Client: The target is a HicB-like antitoxin of toxin-antitoxin system domain-containing protein from Fructobacillus: MDKEIEFVMSYPVVIHQEDDMFWASVPDVPSAFTTGATVEEILVKIKEAIELALSTTLVVPEPTKFSGVDAEDGFVQMVTVSLIDYLRASSKTIRKNVTVPSYLSELAKKNGDNVSEILTKALEKRYGIG

The starting antibody Fv is: VH: QVQLVQSGAEVKKPGASVKLSCKASGYTFTSGFINWVRQAPGQGLEWIGRISPRNGKTSYAQKFQGRATLTADESTSTAYMELSSLRSEDTAVYFCARRGRGGPSQAFAYWGQGTLVTVSS VL: DIQMTQSPSSLSASVGDRVTITCRASQSIYSFLNWYQQKPGKAPKLLIYAASFLQSGVPSRFSGSGSGTDFTLTISSLQPEDFATYYCQQYFTIPRTFGQGTKVEIK

This is the structural model for those sequences.
Amino acid sequence: MDKEIEFVMSYPVVIHQEDDMFWASVPDVPSAFTTGATVEEILVKIKEAIELALSTTLVVPEPTKFSGVDAEDGFVQMVTVSLIDYLRASSKTIRKNVTVPSYLSELAKKNGDNVSEILTKALEKRYGIG
Amino acid sequence: QVQLVQSGAEVKKPGASVKLSCKASGYTFTSGFINWVRQAPGQGLEWIGRISPRNGKTSYAQKFQGRATLTADESTSTAYMELSSLRSEDTAVYFCARRGRGGPSQAFAYWGQGTLVTVSS
Amino acid sequence: DIQMTQSPSSLSASVGDRVTITCRASQSIYSFLNWYQQKPGKAPKLLIYAASFLQSGVPSRFSGSGSGTDFTLTISSLQPEDFATYYCQQYFTIPRTFGQGTKVEIK
Repeated sequence: MDKEIEFVMSYPVVIHQEDDMFWASVPDVPSAFTTGATVEEILVKIKEAIELALSTTLVVPEPTKFSGVDAEDGFVQMVTVSLIDYLRASSKTIRKNVTVPSYLSELAKKNGDNVSEILTKALEKRYGIG
Repeated sequence: QVQLVQSGAEVKKPGASVKLSCKASGYTFTSGFINWVRQAPGQGLEWIGRISPRNGKTSYAQKFQGRATLTADESTSTAYMELSSLRSEDTAVYFCARRGRGGPSQAFAYWGQGTLVTVSS
Repeated sequence: DIQMTQSPSSLSASVGDRVTITCRASQSIYSFLNWYQQKPGKAPKLLIYAASFLQSGVPSRFSGSGSGTDFTLTISSLQPEDFATYYCQQYFTIPRTFGQGTKVEIK
């Protein structure tokens, strides 16, 4: 029975203007912030900043609900990020020792199969990763 | 340099009103809320309320609703807090404060020096 | 209102000690928590914002951690100038609320 893990998260982003620039900050991801001349620019940059910040953390923060965010002198924009893209960017291939029946090993060898790729696909299917 | 400079100490009798000022400099006055926080002698910090100098929008802690009035004058870059019907328990140092300029924080990075209000009969 | 409860109310420690102060919120405030230091006769000074981020100009011996309801301020090696009262403050909701304070005394 395959398990599907939700990898799309939406974080509230607080945007305000000060000193002729826009600032974007993310309450749930305080290391993710950026500045820019336009709102369109900072929305692109803040999405990238969130993804980068998440790539360096062991714990993915739970998003604050939209209604809980005090924007002060600014406004809130929800920004959606793909956690699978973050995980793929931040993870490295590791070596795992496994045991397989010899007849399967020989079949894979005979057909020129990439066993690591097959294992990766099986794990992805097991967790609902696309 | 962001500065918040407050008016001088006040001595009042119970039942009177006091109006305190907080003059801001070193930033665009309309770009953030001015918050008011008080501290009774030997006690902790208590948030009173905040005002947006841009549009006059205010929020108050329930305890001060109806007694505290926050105003701001953009032409002088000055915020005001008036507290009416003073009681002895209103004796405190009153601070104005605001968030840091730009960046991710809504924390009070800038504080005035405080104004002592003494209410005694 | 969200009540903030600090522990301990006061402590005494020696220069060089590791000091830990805790703060608990009456409901989840996610990471919307600040820490302030206040010395007698002075305005509070911001130390930590967003639970764990060090304010500019604050010594690196100060650190914050936690999310949700339980938060910790740590001073890794207490210095004589760290004699002060420390306050947590939530900024998730209006009204803003502070903990009762923790007084740190240097032996």

Consultant: All structures and binding effects here are computed rather than measured, reflecting how a structure prediction model judges the interface.

Client: I'll number each chain sequentially, marking binder residues HC (heavy) or LC (light). The first design makes HC S31N and HC G103E. The serine rests against target E18, and the glycine grazes target H16 and W23. What happens?

Consultant: Predicted binding holds level, so the start remains the parent sequence. The asparagine still meets target E18 and the glutamate only brushes H16, apparently adding little.

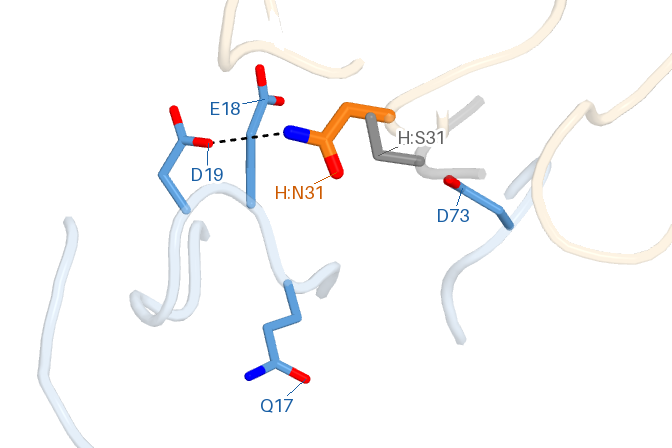
HC S31N beside target Q17, E18 and D19, with the old side chain gray, the new one orange and target residues blue. Only one of the repeated predictions is pictured each time, with dashes for its possible hydrogen bonds; the text goes by what most predictions agree on, which may be fewer bonds.

Client: What if HC S31N comes with HC F33L and HC R50Y? The phenylalanine contacts target E72, and the arginine forms a salt bridge with target D70.

Consultant: That is a predicted loss. No reliable pose emerges, so the missing salt bridge is only a possible cause.

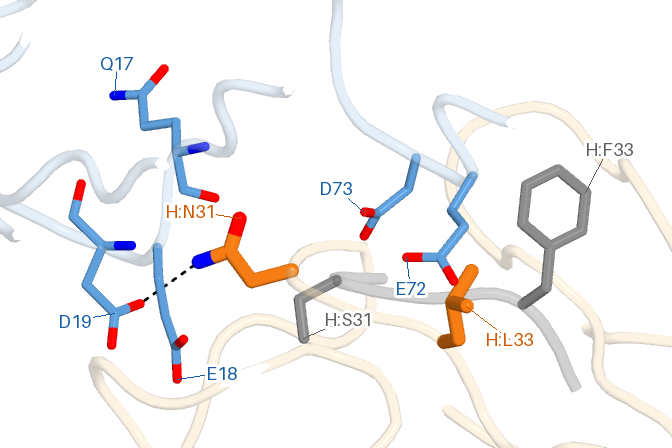
HC S31N and HC F33L with target E18, E72 and D73.

Client: How about HC G103S with LC Y30D, where the tyrosine lies against target T64?

Consultant: Predicted binding barely moves. The serine skims target H16. The aspartate hydrogen-bonds to target T64 but sits near the negative D28, so attraction and repulsion may cancel.

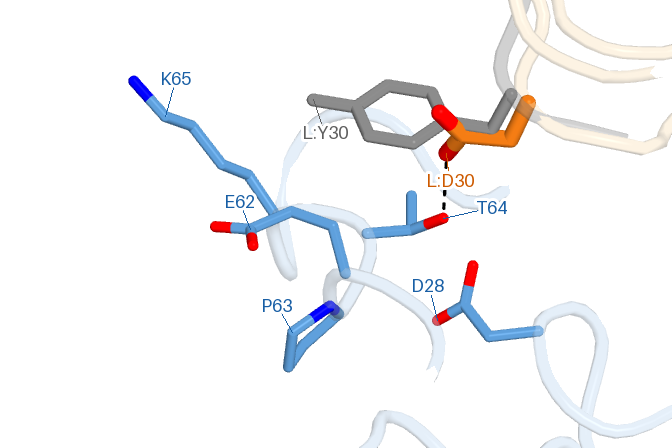
LC Y30D near target D28 and T64.

Client: Next are HC Q106A, LC F53L and LC R96Y. On the target, the glutamine bonds to D70's backbone and touches E72, the phenylalanine covers P30 and S31, and the arginine pairs with D70.

Consultant: These are predicted to weaken binding greatly. The complex is too uncertain to read contacts from, though removing partners of target D70 is a plausible cause.

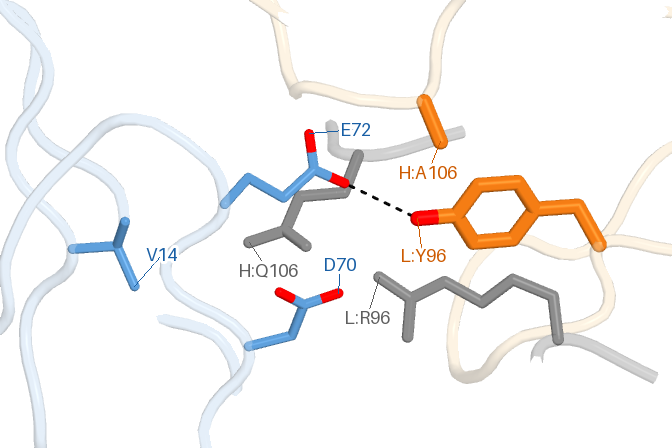
HC Q106A and LC R96Y with target D70 and E72.

Client: And LC Y30R alone, replacing that tyrosine on target T64?

Consultant: A predicted gain, and this becomes the parent sequence. The arginine makes a salt bridge with target D28 and hydrogen-bonds to T64 and E62's backbone. A long, positive side chain likely suits this acidic patch. HC R54 also reaches the backbone of target D73.

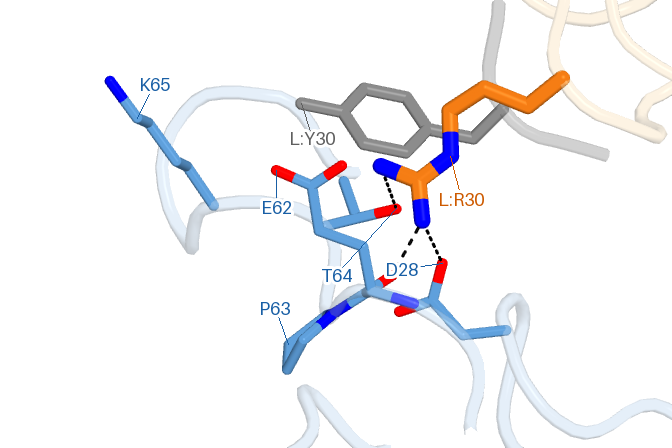
LC Y30R among target D28, E62 and T64.

Client: What does LC R30S do, given that arginine's links to target D28, E62 and T64?

Consultant: It is predicted to weaken binding. Serine manages only a hydrogen bond to target D28, suggesting that polarity cannot replace arginine's reach and charge.

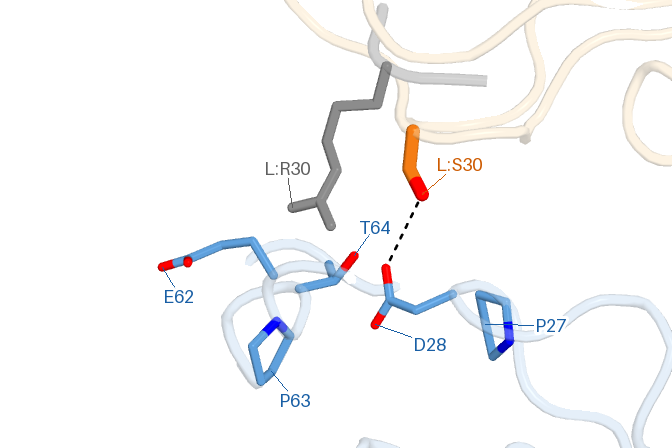
LC R30S with target D28, E62 and T64.

Client: Now HC G32S and HC G103P. The first glycine's backbone bonds to target D73, while the second grazes target W23 and S25.

Consultant: The pair is predicted to strengthen binding, and both edits enter the parent sequence. The serine hardly meets target D73, while the proline settles against target F33. Proline may add nonpolar contact and stiffen CDR-H3, but neither edit is tested alone.

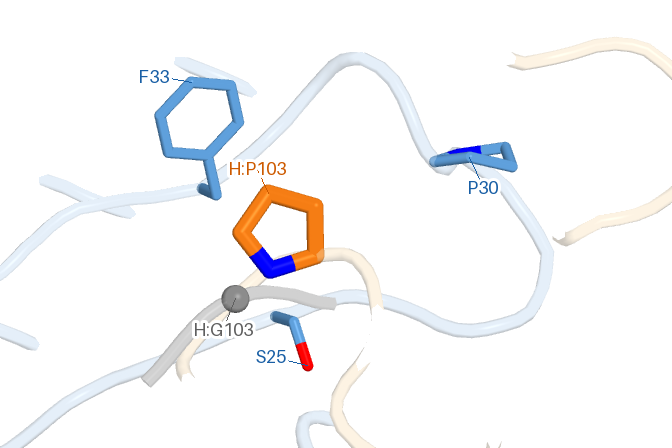
HC G103P beside target S25, P30 and F33.

Client: What about HC S31R and HC Q106K? The serine touches target E18, and the glutamine bonds to target D70's backbone.

Consultant: Together they give a predicted loss. The arginine lies against target Q17 instead, and the lysine keeps the backbone bond. Neither forms a salt bridge, so the added charges may go uncompensated.

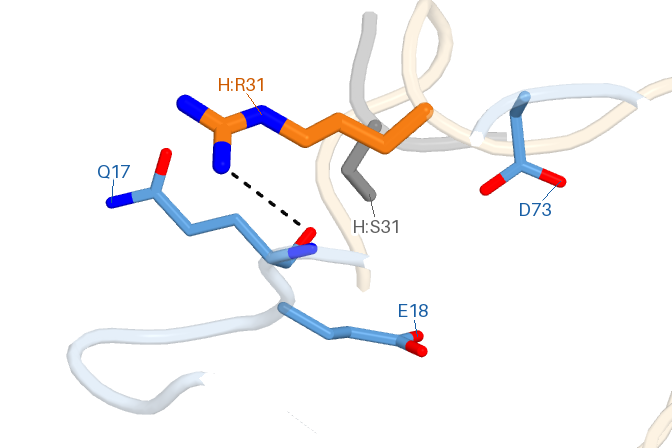
HC S31R near target Q17 and E18.

Client: Then HC R98E and HC R101W? Both arginines pair with target E18, and HC R101 also pairs with target D19 and leans on W23.

Consultant: The predicted loss is large. The glutamate finds no stable partner, the tryptophan rests on target W23 and T35, and HC R99 also loses its bridge to target E18. Aromatic contact seems a poor substitute for charge pairing here.

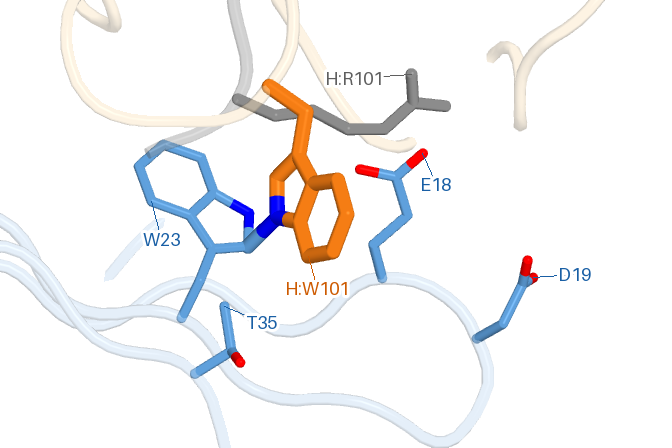
HC R101W with target E18, D19, W23 and T35.

Client: Consider HC S31L, HC Q106R and LC F32W. On the target, the serine meets E18, the glutamine D70's backbone, and the phenylalanine P27 and T64.

Consultant: No real change is predicted, so the parent sequence stays. Leucine spans target Q17 to D19, arginine keeps the backbone bond, and tryptophan adds a hydrogen bond to target P27's backbone. The contacts don't explain the lack of benefit.

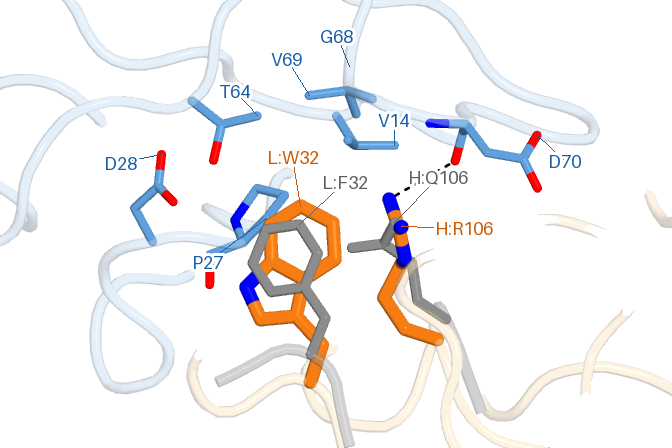
LC F32W and HC Q106R with target P27, T64 and D70.

Client: How do HC R101N and LC F32I fare? That arginine engages target E18, D19 and W23, and the ring covers target P27 and T64.

Consultant: Binding is predicted to weaken sharply. Asparagine scarcely reaches target E18, and isoleucine only brushes P27. Both are probably too small, and a positive charge is gone, though the blame cannot be divided.

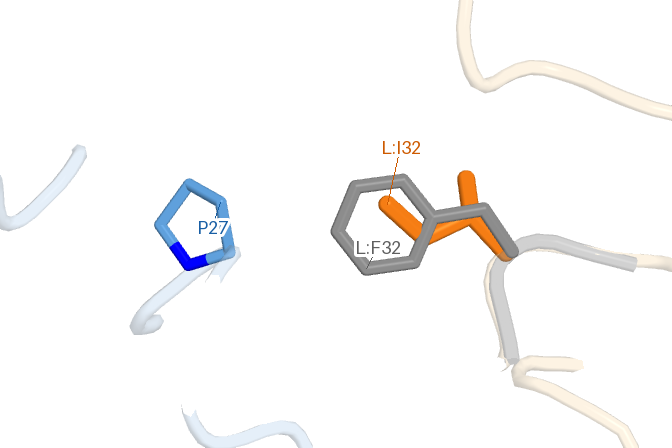
LC F32I near target P27, with the old binder laid onto the new pose.

Client: And HC R99P? This arginine lies against target H16, hydrogen-bonds to it, and bridges to target E18 and D73.

Consultant: It brings a predicted loss. Proline just grazes target E72, while HC R98 loses its bridge to target E18 and HC R101 its bridge to D19. The original arginine may therefore also help position its neighbours.

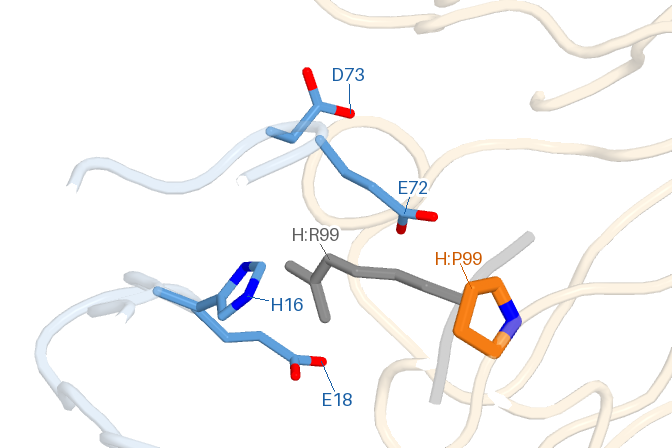
HC R99P among target H16, E18, E72 and D73.

Client: Another design combines HC F33M, LC F53Y and LC F92N. The first ring touches target E72 and D73, the second target P30 and S31, and the third nothing consistently.

Consultant: This is a predicted gain and becomes the parent sequence. Methionine stays on target E72, tyrosine stays on P30 and S31, and asparagine skims G68. These similar contacts offer no clear explanation, although shedding exposed hydrophobic surface might help.

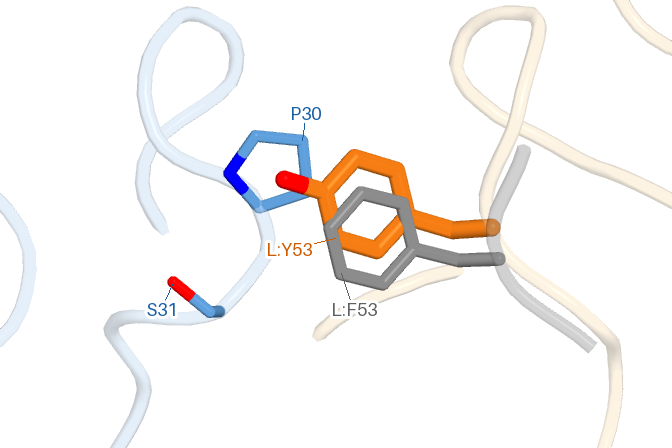
LC F53Y against target P30 and S31.

Client: What if HC S31L and HC Q106R return on this background? The old residues still contact target E18 and D70's backbone, respectively.

Consultant: They are predicted to weaken binding. Leucine touches target Q17 and E18, and arginine retains the backbone bond. Elsewhere, HC N35 loses its bond to target E72, HC R101 its bridge to D19, and LC A50 its contact with P30, suggesting a shifted fit.

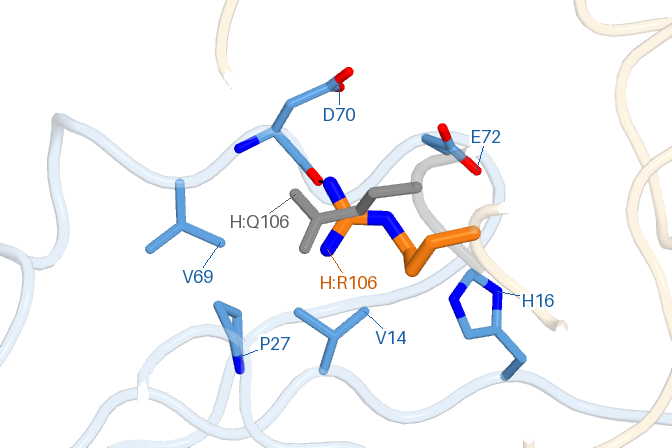
HC Q106R near target V69, D70 and E72.

Client: Suppose HC S31L comes with HC M33A and LC S31A. The HC residues touch target E18 and E72, respectively, and the LC serine has no lasting contact.

Consultant: Predicted binding is about the same, and the edits are dropped. Leucine meets target Q17 and E18. HC A33 still touches target E72 and adds a backbone bond to D73, so bulk seems dispensable there.

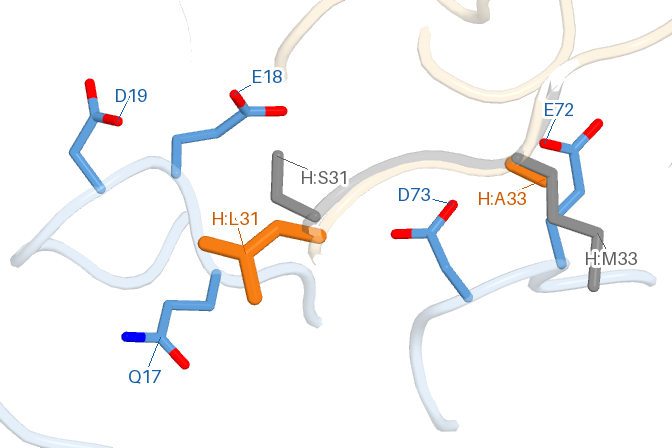
HC S31L and HC M33A with target Q17, E18, E72 and D73.

Client: And HC S31N by itself, at that target E18 contact?

Consultant: The prediction is essentially unchanged, and the serine stays. Asparagine lies against target Q17 and bonds to its backbone. Target D19 gains a hydrogen bond from HC T28 but loses its bridge to HC R101, perhaps an even trade.

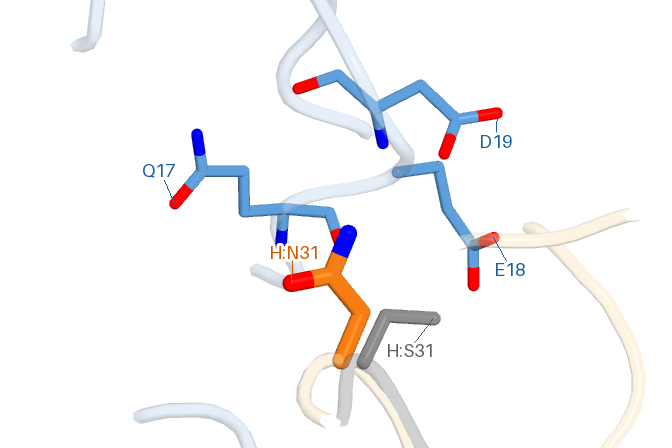
HC S31N beside target Q17, E18 and D19.

Client: What about HC R50H and HC S105L? The arginine pairs with target D70 and E72, and the serine hydrogen-bonds to target S25.

Consultant: A large predicted loss follows. Histidine makes no lasting contact, and leucine rests on target H16 and S25 without the hydrogen bond. The lost salt bridges probably matter, but the leucine may contribute.

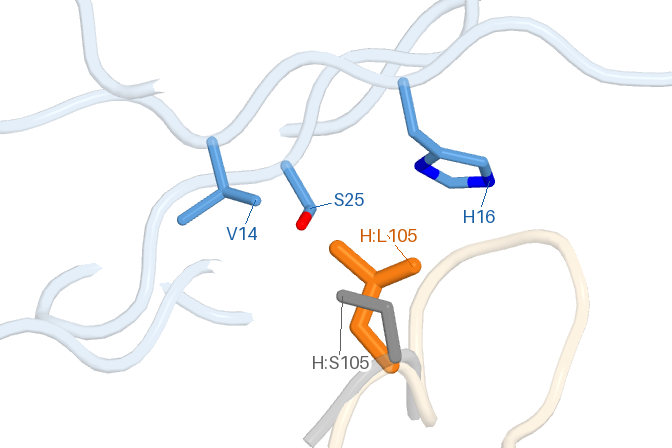
HC S105L near target V14, H16 and S25.

Client: Which design is best overall?

Consultant: The one carrying HC G32S, HC F33M, HC G103P, LC Y30R, LC F53Y and LC F92N. It shows a large predicted gain over the start, with moderate confidence in its interface.

Its sequence is: VH: QVQLVQSGAEVKKPGASVKLSCKASGYTFTSSMINWVRQAPGQGLEWIGRISPRNGKTSYAQKFQGRATLTADESTSTAYMELSSLRSEDTAVYFCARRGRGPPSQAFAYWGQGTLVTVSS VL: DIQMTQSPSSLSASVGDRVTITCRASQSIRSFLNWYQQKPGKAPKLLIYAASYLQSGVPSRFSGSGSGTDFTLTISSLQPEDFATYYCQQYNTIPRTFGQGTKVEIK

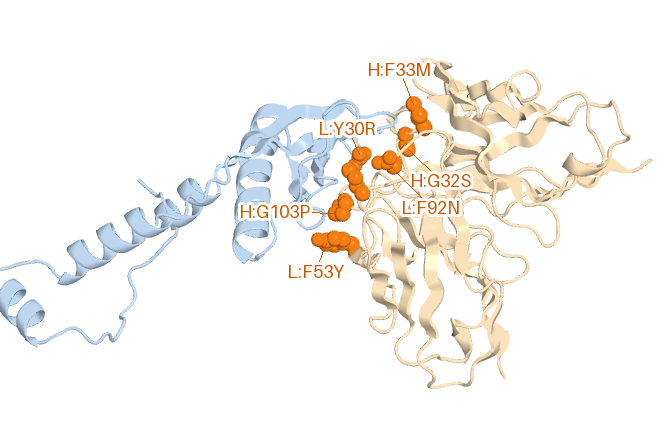
The final complex, with the target pale blue, the binder pale orange and side chains that differ from the start as orange spheres.

Client: So what does this target want from a binder?

Consultant: The predictions favor well-placed arginines facing its acidic surface. HC R98, R99 and R101 surround target E18 and extend to D19 and D73, while HC R50 and LC R96 hold target D70 and E72. Arginine is also favored at LC 30, although in the final model it keeps only its hydrogen bond to target T64.

Around those charges, they favor rings: LC F32 on target P27 and T64, LC Y53 on target P30 and S31, and HC P103 on target F33. Polar HC S105 and Q106 supply hydrogen bonds to target S25 and D70's backbone. Much of this rests on combined edits, so individual roles remain inferences.

They argue against removing those arginines, shrinking LC F32, or adding positive charge indiscriminately, since designs with it at HC 31 or HC 106 show no predicted gain.